# Fitting a nanobody to ribosomal protein eL18

How does a binder grip a surface where acidic side chains lie among hydrophobic ones and exposed backbone? Charged and polar groups give up their water reluctantly, so the binder must offer well-placed partners while also matching the shape of the site. The target here is large ribosomal subunit protein eL18 from Picrophilus torridus, and the binder is a 125-residue nanobody.

Target sequence: MSVKVEKKTDSYLKDTIQKLLERSRESGSVFWRDIAIRLSSSRKNYATVNLGKLQRIASDDDIIVIPGYLLSSGVFNKKIKVSAFKISEKALKKLNDAGSEFVNLVDLASENPKGTNIKIIR

Starting nanobody: EVQLVESGGGLVQPGGSLTLSCAASGFTVSNYPMAWYRQAPGKKRELVAGIFKSGATIYMDSVKGRFTISRDNAKNSVYLQMNSLRAEDTAVYYCATRRYASYYGITDEEGYDLWGQGTLVTVSS

A model of the two together, with the target as the first chain:
């Protein structure tokens, strides 16, 4: 059985948490520390969000962070910037087709170190 | 016909300055993240500086305060201003972008789908 996927996921998770904490320290903002803490908890506590939920609750031009997984179920046509710990390939395609942008958590933290105007969605 | 062309490399003394240019054709630079990478002889290619679609910038630690990445939308170009150059800055410098959506970040070399051919910078007395 493949253990390699689990090892890569653990390494990526640890690296993500470390970098978010670094960004929080550099900016003086607690926003990214909060996201890092959520990702440090048990994986059963991670958000799992489908695009259909974002369609119902997001407004165009929103900046959204999902502390967990972004999945593809539902109709989606909003124009937003969204970030998550992981995204399915189908969800990524749907975002692109709608003219939306996906940015991984570390990049968004580098781009927006204070977490200004970001909505957290679970 | 989509391409990136770097220019401005050359020989410079330690402490000197140099400006690299990256001209893009076939796409609009302001719609994508852009990055400068460099590769010194015998070393892995490494991120030097990046500029996000939003205009926000990042730098590797060793160049912070010495190098500045910028974008000129009218000329569809990205620049790297390099000041206080050191011998360890000697490398081939590459401009790169990611035009297709990806979960890779700006620091992830694997996420870049378009690279220039490179321009050599030599810092030597």
């Amino acid at each position: 059985m493949s253990v390699k996927v689990e090892k890569k996921t653990d390494s990526y998770l640890k690296d993500t948490i470390q970098k978010l904490l670094e960004r929080s320290r550099e900016s003086g903002s607690v926003f990214w520390r909060d996201i890092a803490i959520r990702l440090s908890s048990s994986r059963k506590n991670y958000a799992t969000v489908n695009l259909g939920k974002l369609q119902r609750i997001a407004s165009d031009d929103d900046i959204i962070v999902i502390p967990g997984y972004l999945l593809s179920s539902g109709v989606f046509n909003k124009k937003i910037k969204v970030s998550a710990f992981k995204i399915s390939e189908k969800a990524l395609k749907k975002l692109n087709d709608a003219g939306s942008e996906f940015v991984n958590l570390v990049d968004l933290a580098s781009e927006n170190p204070k977490g200004t105007n970001i909505k957290i969605i679970r | 016909e989509v391409q990136l062309v770097e220019s401005g490399g050359g020989l410079v003394q330690p402490g000197g300055s140099l400006t690299l240019s990256c001209a893009a054709s076939g796409f609009t630079v302001s719609n994508y993240p852009m990055a400068w990478y460099r590769q010194a002889p015998g070393k892995k290619r490494e991120l030097v500086a990046g500029i996000f679609k939003s205009g926000a910038t990042i730098y590797m630690d060793s160049v912070k305060g010495r190098f500045t990445i910028s974008r000129d939308n009218a000329k569809n170009s990205v620049y790297l201003q390099m000041n206080s150059l050191r011998a360890e800055d000697t490398a081939v410098y590459y401009c790169a972008t990611r035009r297709y959506a990806s979960y890779y970040g700006i620091t992830d070399e694997e996420g870049y789908d378009l690279w220039g051919q490179g321009t050599l910078v030599t810092v030597s007395s």

Numbering runs sequentially along each chain, not by an antibody scheme. All structures and binding effects are computed estimates that await experimental confirmation. Each round makes replacements in the parent sequence, meaning the best design so far.

## CDR2 and the acidic helix

Problem: Is the A56Y variant a poorer binder than the parent sequence?

Solution: Probably, by prediction, so the parent sequence stays. The binder's A56, in CDR2, rests against target E111. Tyrosine also reaches target S110, and CDR3 gains contacts with target K4, K7 and N96. However, binder F52 loses target S110 and E111, and binder A101 loses target L92. The larger ring may displace its neighbour F52.

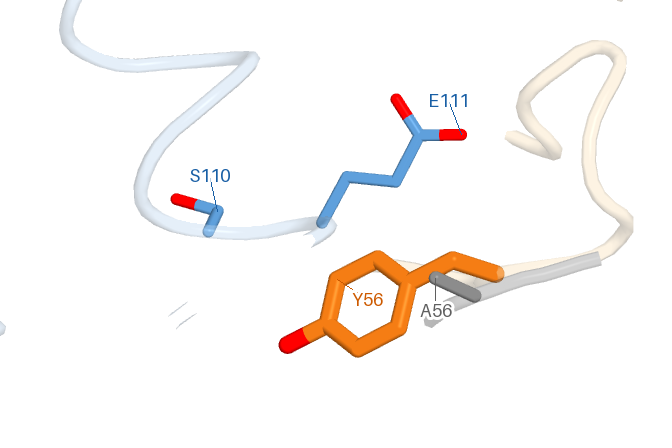
A56Y is shown with the old side chain in gray, the new one in orange, and target S110 and E111 in blue. Here and below, any dashes link polar atoms that lie close in one sampled model; the text follows the consensus of the predictions, so the two can differ.

Problem: Should K53F/S54D/A101P go forward in affinity maturation?

Solution: No; it is predicted to undermine binding severely. In the parent sequence, K53 grazes target E101, S54 hydrogen-bonds to target E111, and A101 in CDR3 lies against target L92. The variant cannot be placed reliably. Aspartate may repel the glutamate, and proline may constrain the loop, but their effects cannot be separated.

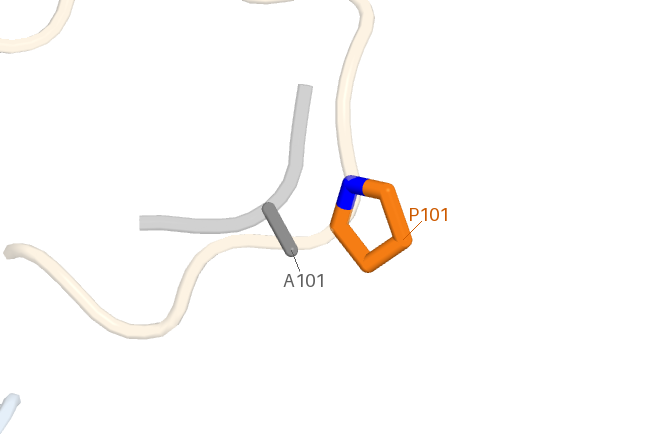
A101P is shown with the old binder laid onto the new pose and no target residue close enough to draw.

Problem: Is binding lower or higher after A56R?

Solution: Predicted binding is far lower, and the replacement is dropped. Arginine might seem a natural partner for target E111, which the alanine touches, yet no dependable pose emerges. Together with the tyrosine result, this suggests that size matters more than charge at binder position 56.

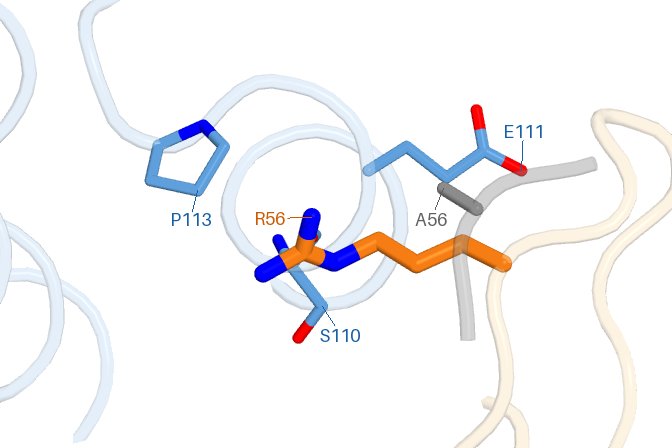
A56R is shown with target S110, E111 and P113.

## The strand and its flanking helices

Problem: Rank A101S against the parent sequence: which binds more strongly?

Solution: The variant is predicted to be much stronger and becomes the parent sequence. Alanine at this CDR3 position touches target L92. Serine instead lies against target F102, hydrogen-bonds to that residue's backbone, and uses its own backbone to bond to target N96. A small hydroxyl seems well suited to the exposed backbone of the target's strand.

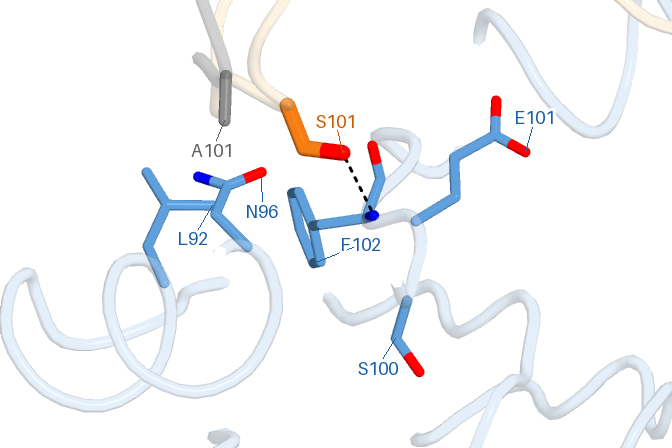
A101S is shown with target L92, N96, S100, E101 and F102.

Problem: Imagine a binder differing from the parent sequence only by F52H/S54N/A56Y. How would its affinity compare?

Solution: Its expected affinity is far lower, so it is set aside. In CDR2, histidine keeps the phenylalanine's contacts with target D107, S110 and E111. Asparagine shifts the serine's hydrogen bond to the backbone of target E111, and tyrosine touches target S110 instead of E111. Binder K53 gains a salt bridge to target E101, but binder R98 loses its bridge to target D107, and binder Y103 its backbone bond to target N104. The CDR2 changes may thus disturb CDR3.

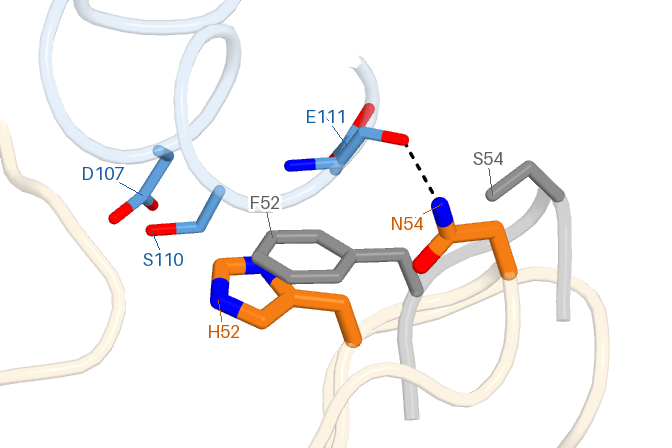
F52H and S54N are shown with target D107, S110 and E111.

Problem: Is binding enhanced by F52N/A56H/G105N?

Solution: No, modelled binding is greatly diminished, and the parent sequence stands. The set removes the binder's phenyl ring from target D107, S110 and E111, enlarges the alanine beside target E111, and replaces a CDR3 glycine that skims target N104 and D107. With no trustworthy pose, the cause remains unresolved.

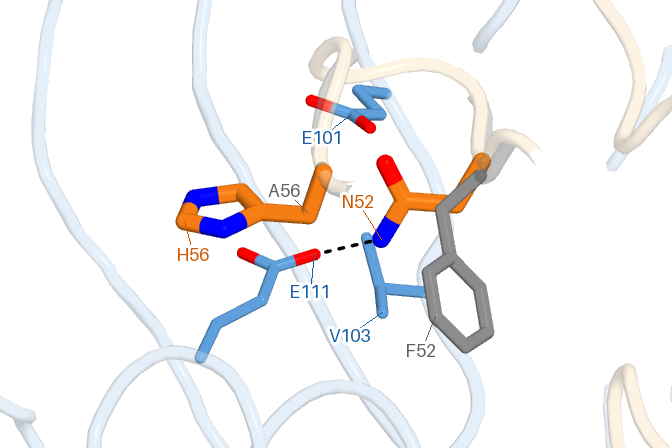
F52N and A56H are shown with target E101, V103 and E111, the old binder laid onto the new pose.

Problem: Is the R98H/G105N/I106M variant a poorer binder than the parent sequence?

Solution: Yes, it is predicted to be much poorer and is not kept. In CDR3, histidine only brushes target D107, where arginine forms a salt bridge. Asparagine reaches target V106, while methionine keeps the isoleucine's backbone bond to target D107 but not its packing. Despite new contacts elsewhere, binder S101 loses its hold on target N96 and F102, which plausibly adds to the cost.

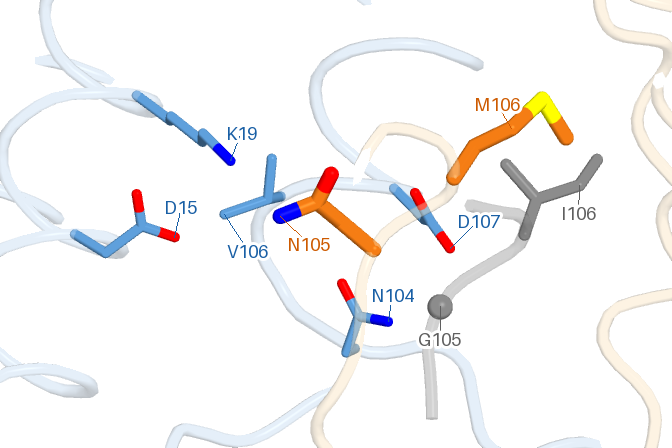
G105N and I106M are shown with target D15, K19, N104, V106 and D107.

## The rim of the interface

Problem: Should P33I/K53R/Y103S go forward in affinity maturation?

Solution: Yes; it is predicted to boost binding slightly and joins the parent sequence. Arginine in CDR2 forms a salt bridge with target E101, which lysine hardly reaches. Serine in CDR3 preserves the tyrosine's backbone bond to target N104, and CDR1 position 33 has no lasting target contact either way. The salt bridge is a plausible source of the gain, though K53R is not tested alone.

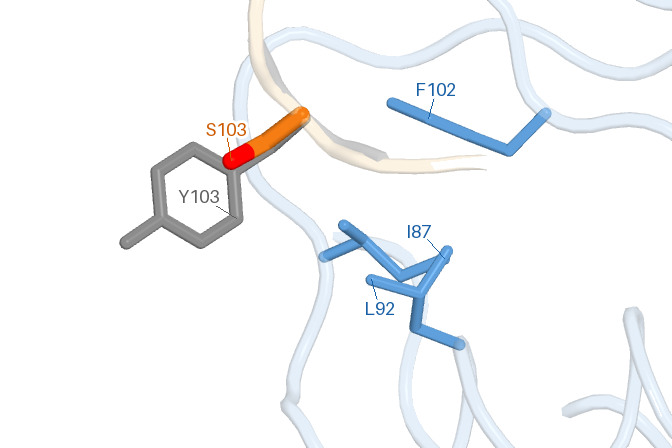
Y103S is shown with target I87, L92 and F102.

Problem: Is binding lower or higher after E109P?

Solution: Computed binding is higher, and the proline is carried forward. Neither residue at this CDR3 position steadily touches the target, and binder S103 loses its backbone bond to target N104, so the contacts do not explain the gain. Stiffening the loop or removing a negative charge might help.

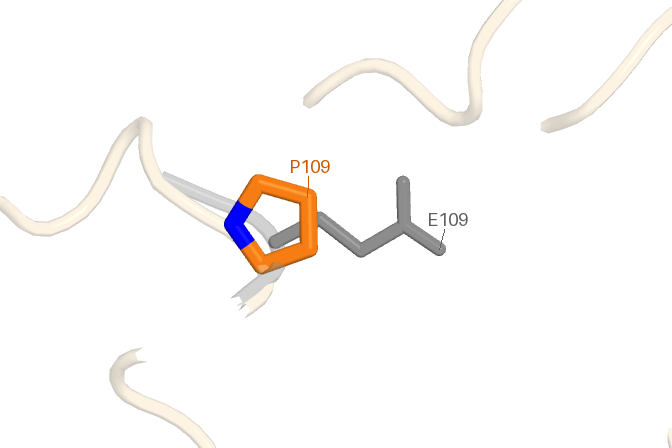
E109P is shown with no target residue near enough to draw.

## Around target D107

Problem: Rank F52R/I58Y/G105W against the parent sequence: which binds more strongly?

Solution: The parent sequence, by a wide predicted margin, so it remains. Its F52 covers target D107 and E111, while its I58 and G105 lightly touch the site from CDR2 and CDR3. The variant has no reliable pose. Losing the phenyl ring or adding bulky aromatics nearby could each spoil the fit.

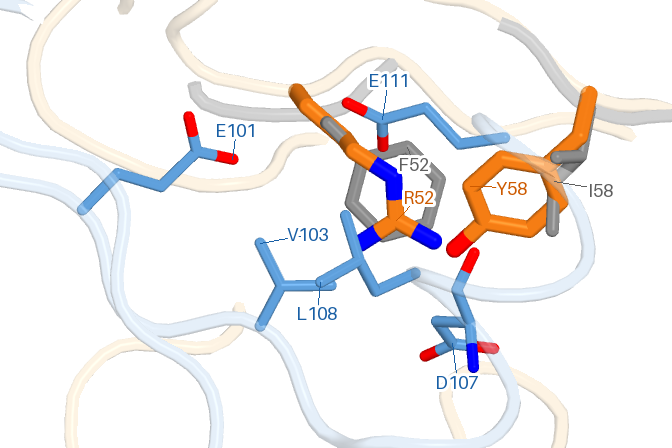
F52R and I58Y are shown with target E101, V103, D107, L108 and E111, the old binder laid onto the new pose.

Problem: Imagine the parent sequence with only I106H changed. How would its affinity compare?

Solution: Its predicted affinity is much lower, so isoleucine stays. Histidine keeps this CDR3 position's packing and backbone bond to target D107 and adds a side-chain hydrogen bond. Binder R98 also bridges to that aspartate, but binder F52 loses contact with it. The new polar contacts may not repay the lost aromatic packing.

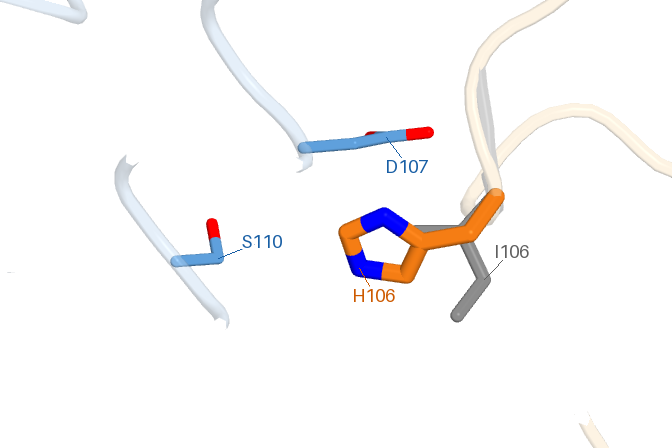
I106H is shown with target D107 and S110.

Problem: Is binding enhanced by F52Y?

Solution: No, it is sharply diminished in the prediction, and phenylalanine is retained. The CDR2 ring still covers target D107 and E111, now also touching S110 and hydrogen-bonding to D107. Binder S54, S101 and S103 gain hydrogen bonds too, so the contacts do not account for the loss. Burying the hydroxyl may cost more than its bond returns.

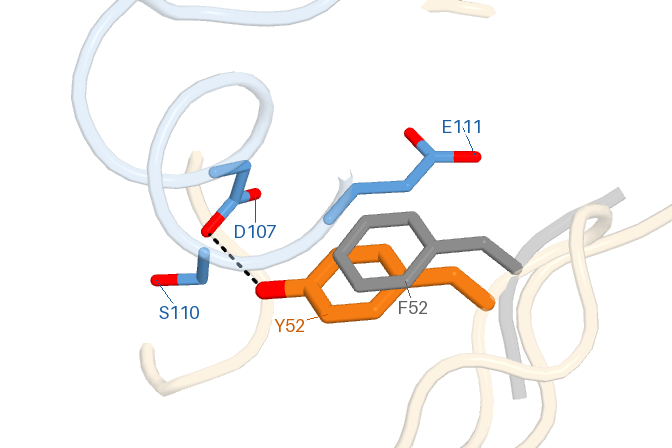
F52Y is shown with target D107, S110 and E111.

## The charged flanks

Problem: Is the Y100N/G105R/I106Q variant a poorer binder than the parent sequence?

Solution: No, it is predicted to bind better and becomes the parent sequence. In CDR3, asparagine settles against target N96, which tyrosine only grazes, and glutamine preserves the isoleucine's contacts with target D107. Arginine reaches far beyond glycine, lying along target Y12, N104 and V106, with a salt bridge to D15 and a hydrogen bond to T16, though near the like-charged K19. Binder S101 and S103 also gain contacts. The arginine's long stem and charged tip seem to suit this mixed patch, but credit belongs to the whole set.

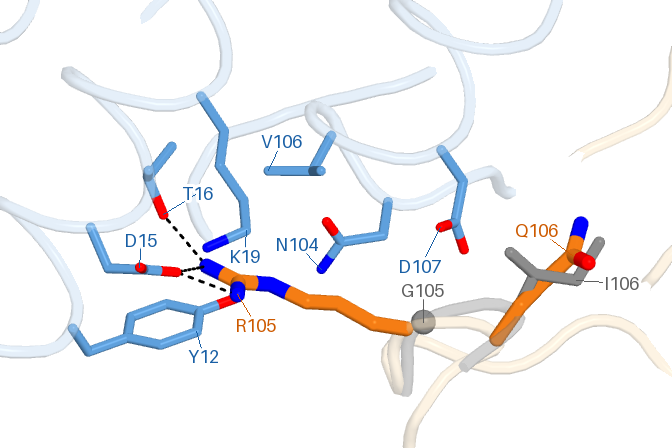
G105R and I106Q are shown with target Y12, D15, T16, K19, N104, V106 and D107.

Problem: Should R53H go forward in affinity maturation?

Solution: No; it is expected to weaken binding greatly. The CDR2 arginine lies against target E101 and forms a salt bridge with it, whereas the histidine variant finds no convincing pose. Shorter and mostly neutral, histidine probably cannot sustain that pairing.

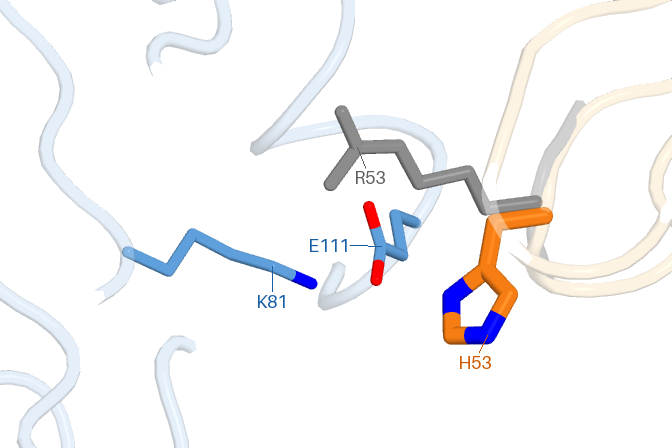
R53H is shown with target K81 and E111, the old binder laid onto the new pose.

## The whole interface

The best design carries P33I/K53R/Y100N/A101S/Y103S/G105R/I106Q/E109P. It is predicted to bind far better than the start, with a confidently modelled interface.

Final nanobody: EVQLVESGGGLVQPGGSLTLSCAASGFTVSNYIMAWYRQAPGKKRELVAGIFRSGATIYMDSVKGRFTISRDNAKNSVYLQMNSLRAEDTAVYYCATRRNSSSYRQTDPEGYDLWGQGTLVTVSS

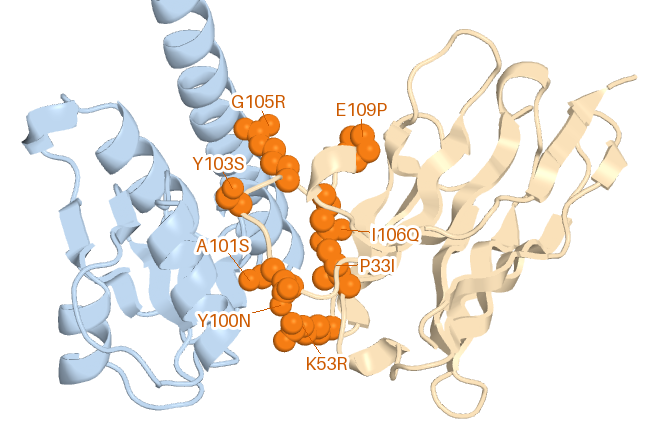
The final complex is shown with the target in pale blue, the binder in pale orange, and side chains that differ from the start as orange spheres.

What does this target want from a binder? In CDR2, the predictions favor phenylalanine at 52 against target D107 and E111, a long positive side chain at 53 for target E101, and small residues, S54 and A56, beside target E111.

In CDR3, they most clearly favor serine at 101, bonding to target N96 and the backbone of target F102. Binder positions 103 and 106 supply backbone bonds to target N104 and D107. Arginine at 105, reaching target D15 and T16, is favored in company with binder N100 and Q106, and proline at 109 is favored without steady contact.

The predictions disfavor bulk at binder position 56, histidine at 53 or 106, and even tyrosine in place of F52. Extra hydrogen bonds to target D107 do not by themselves make a better design.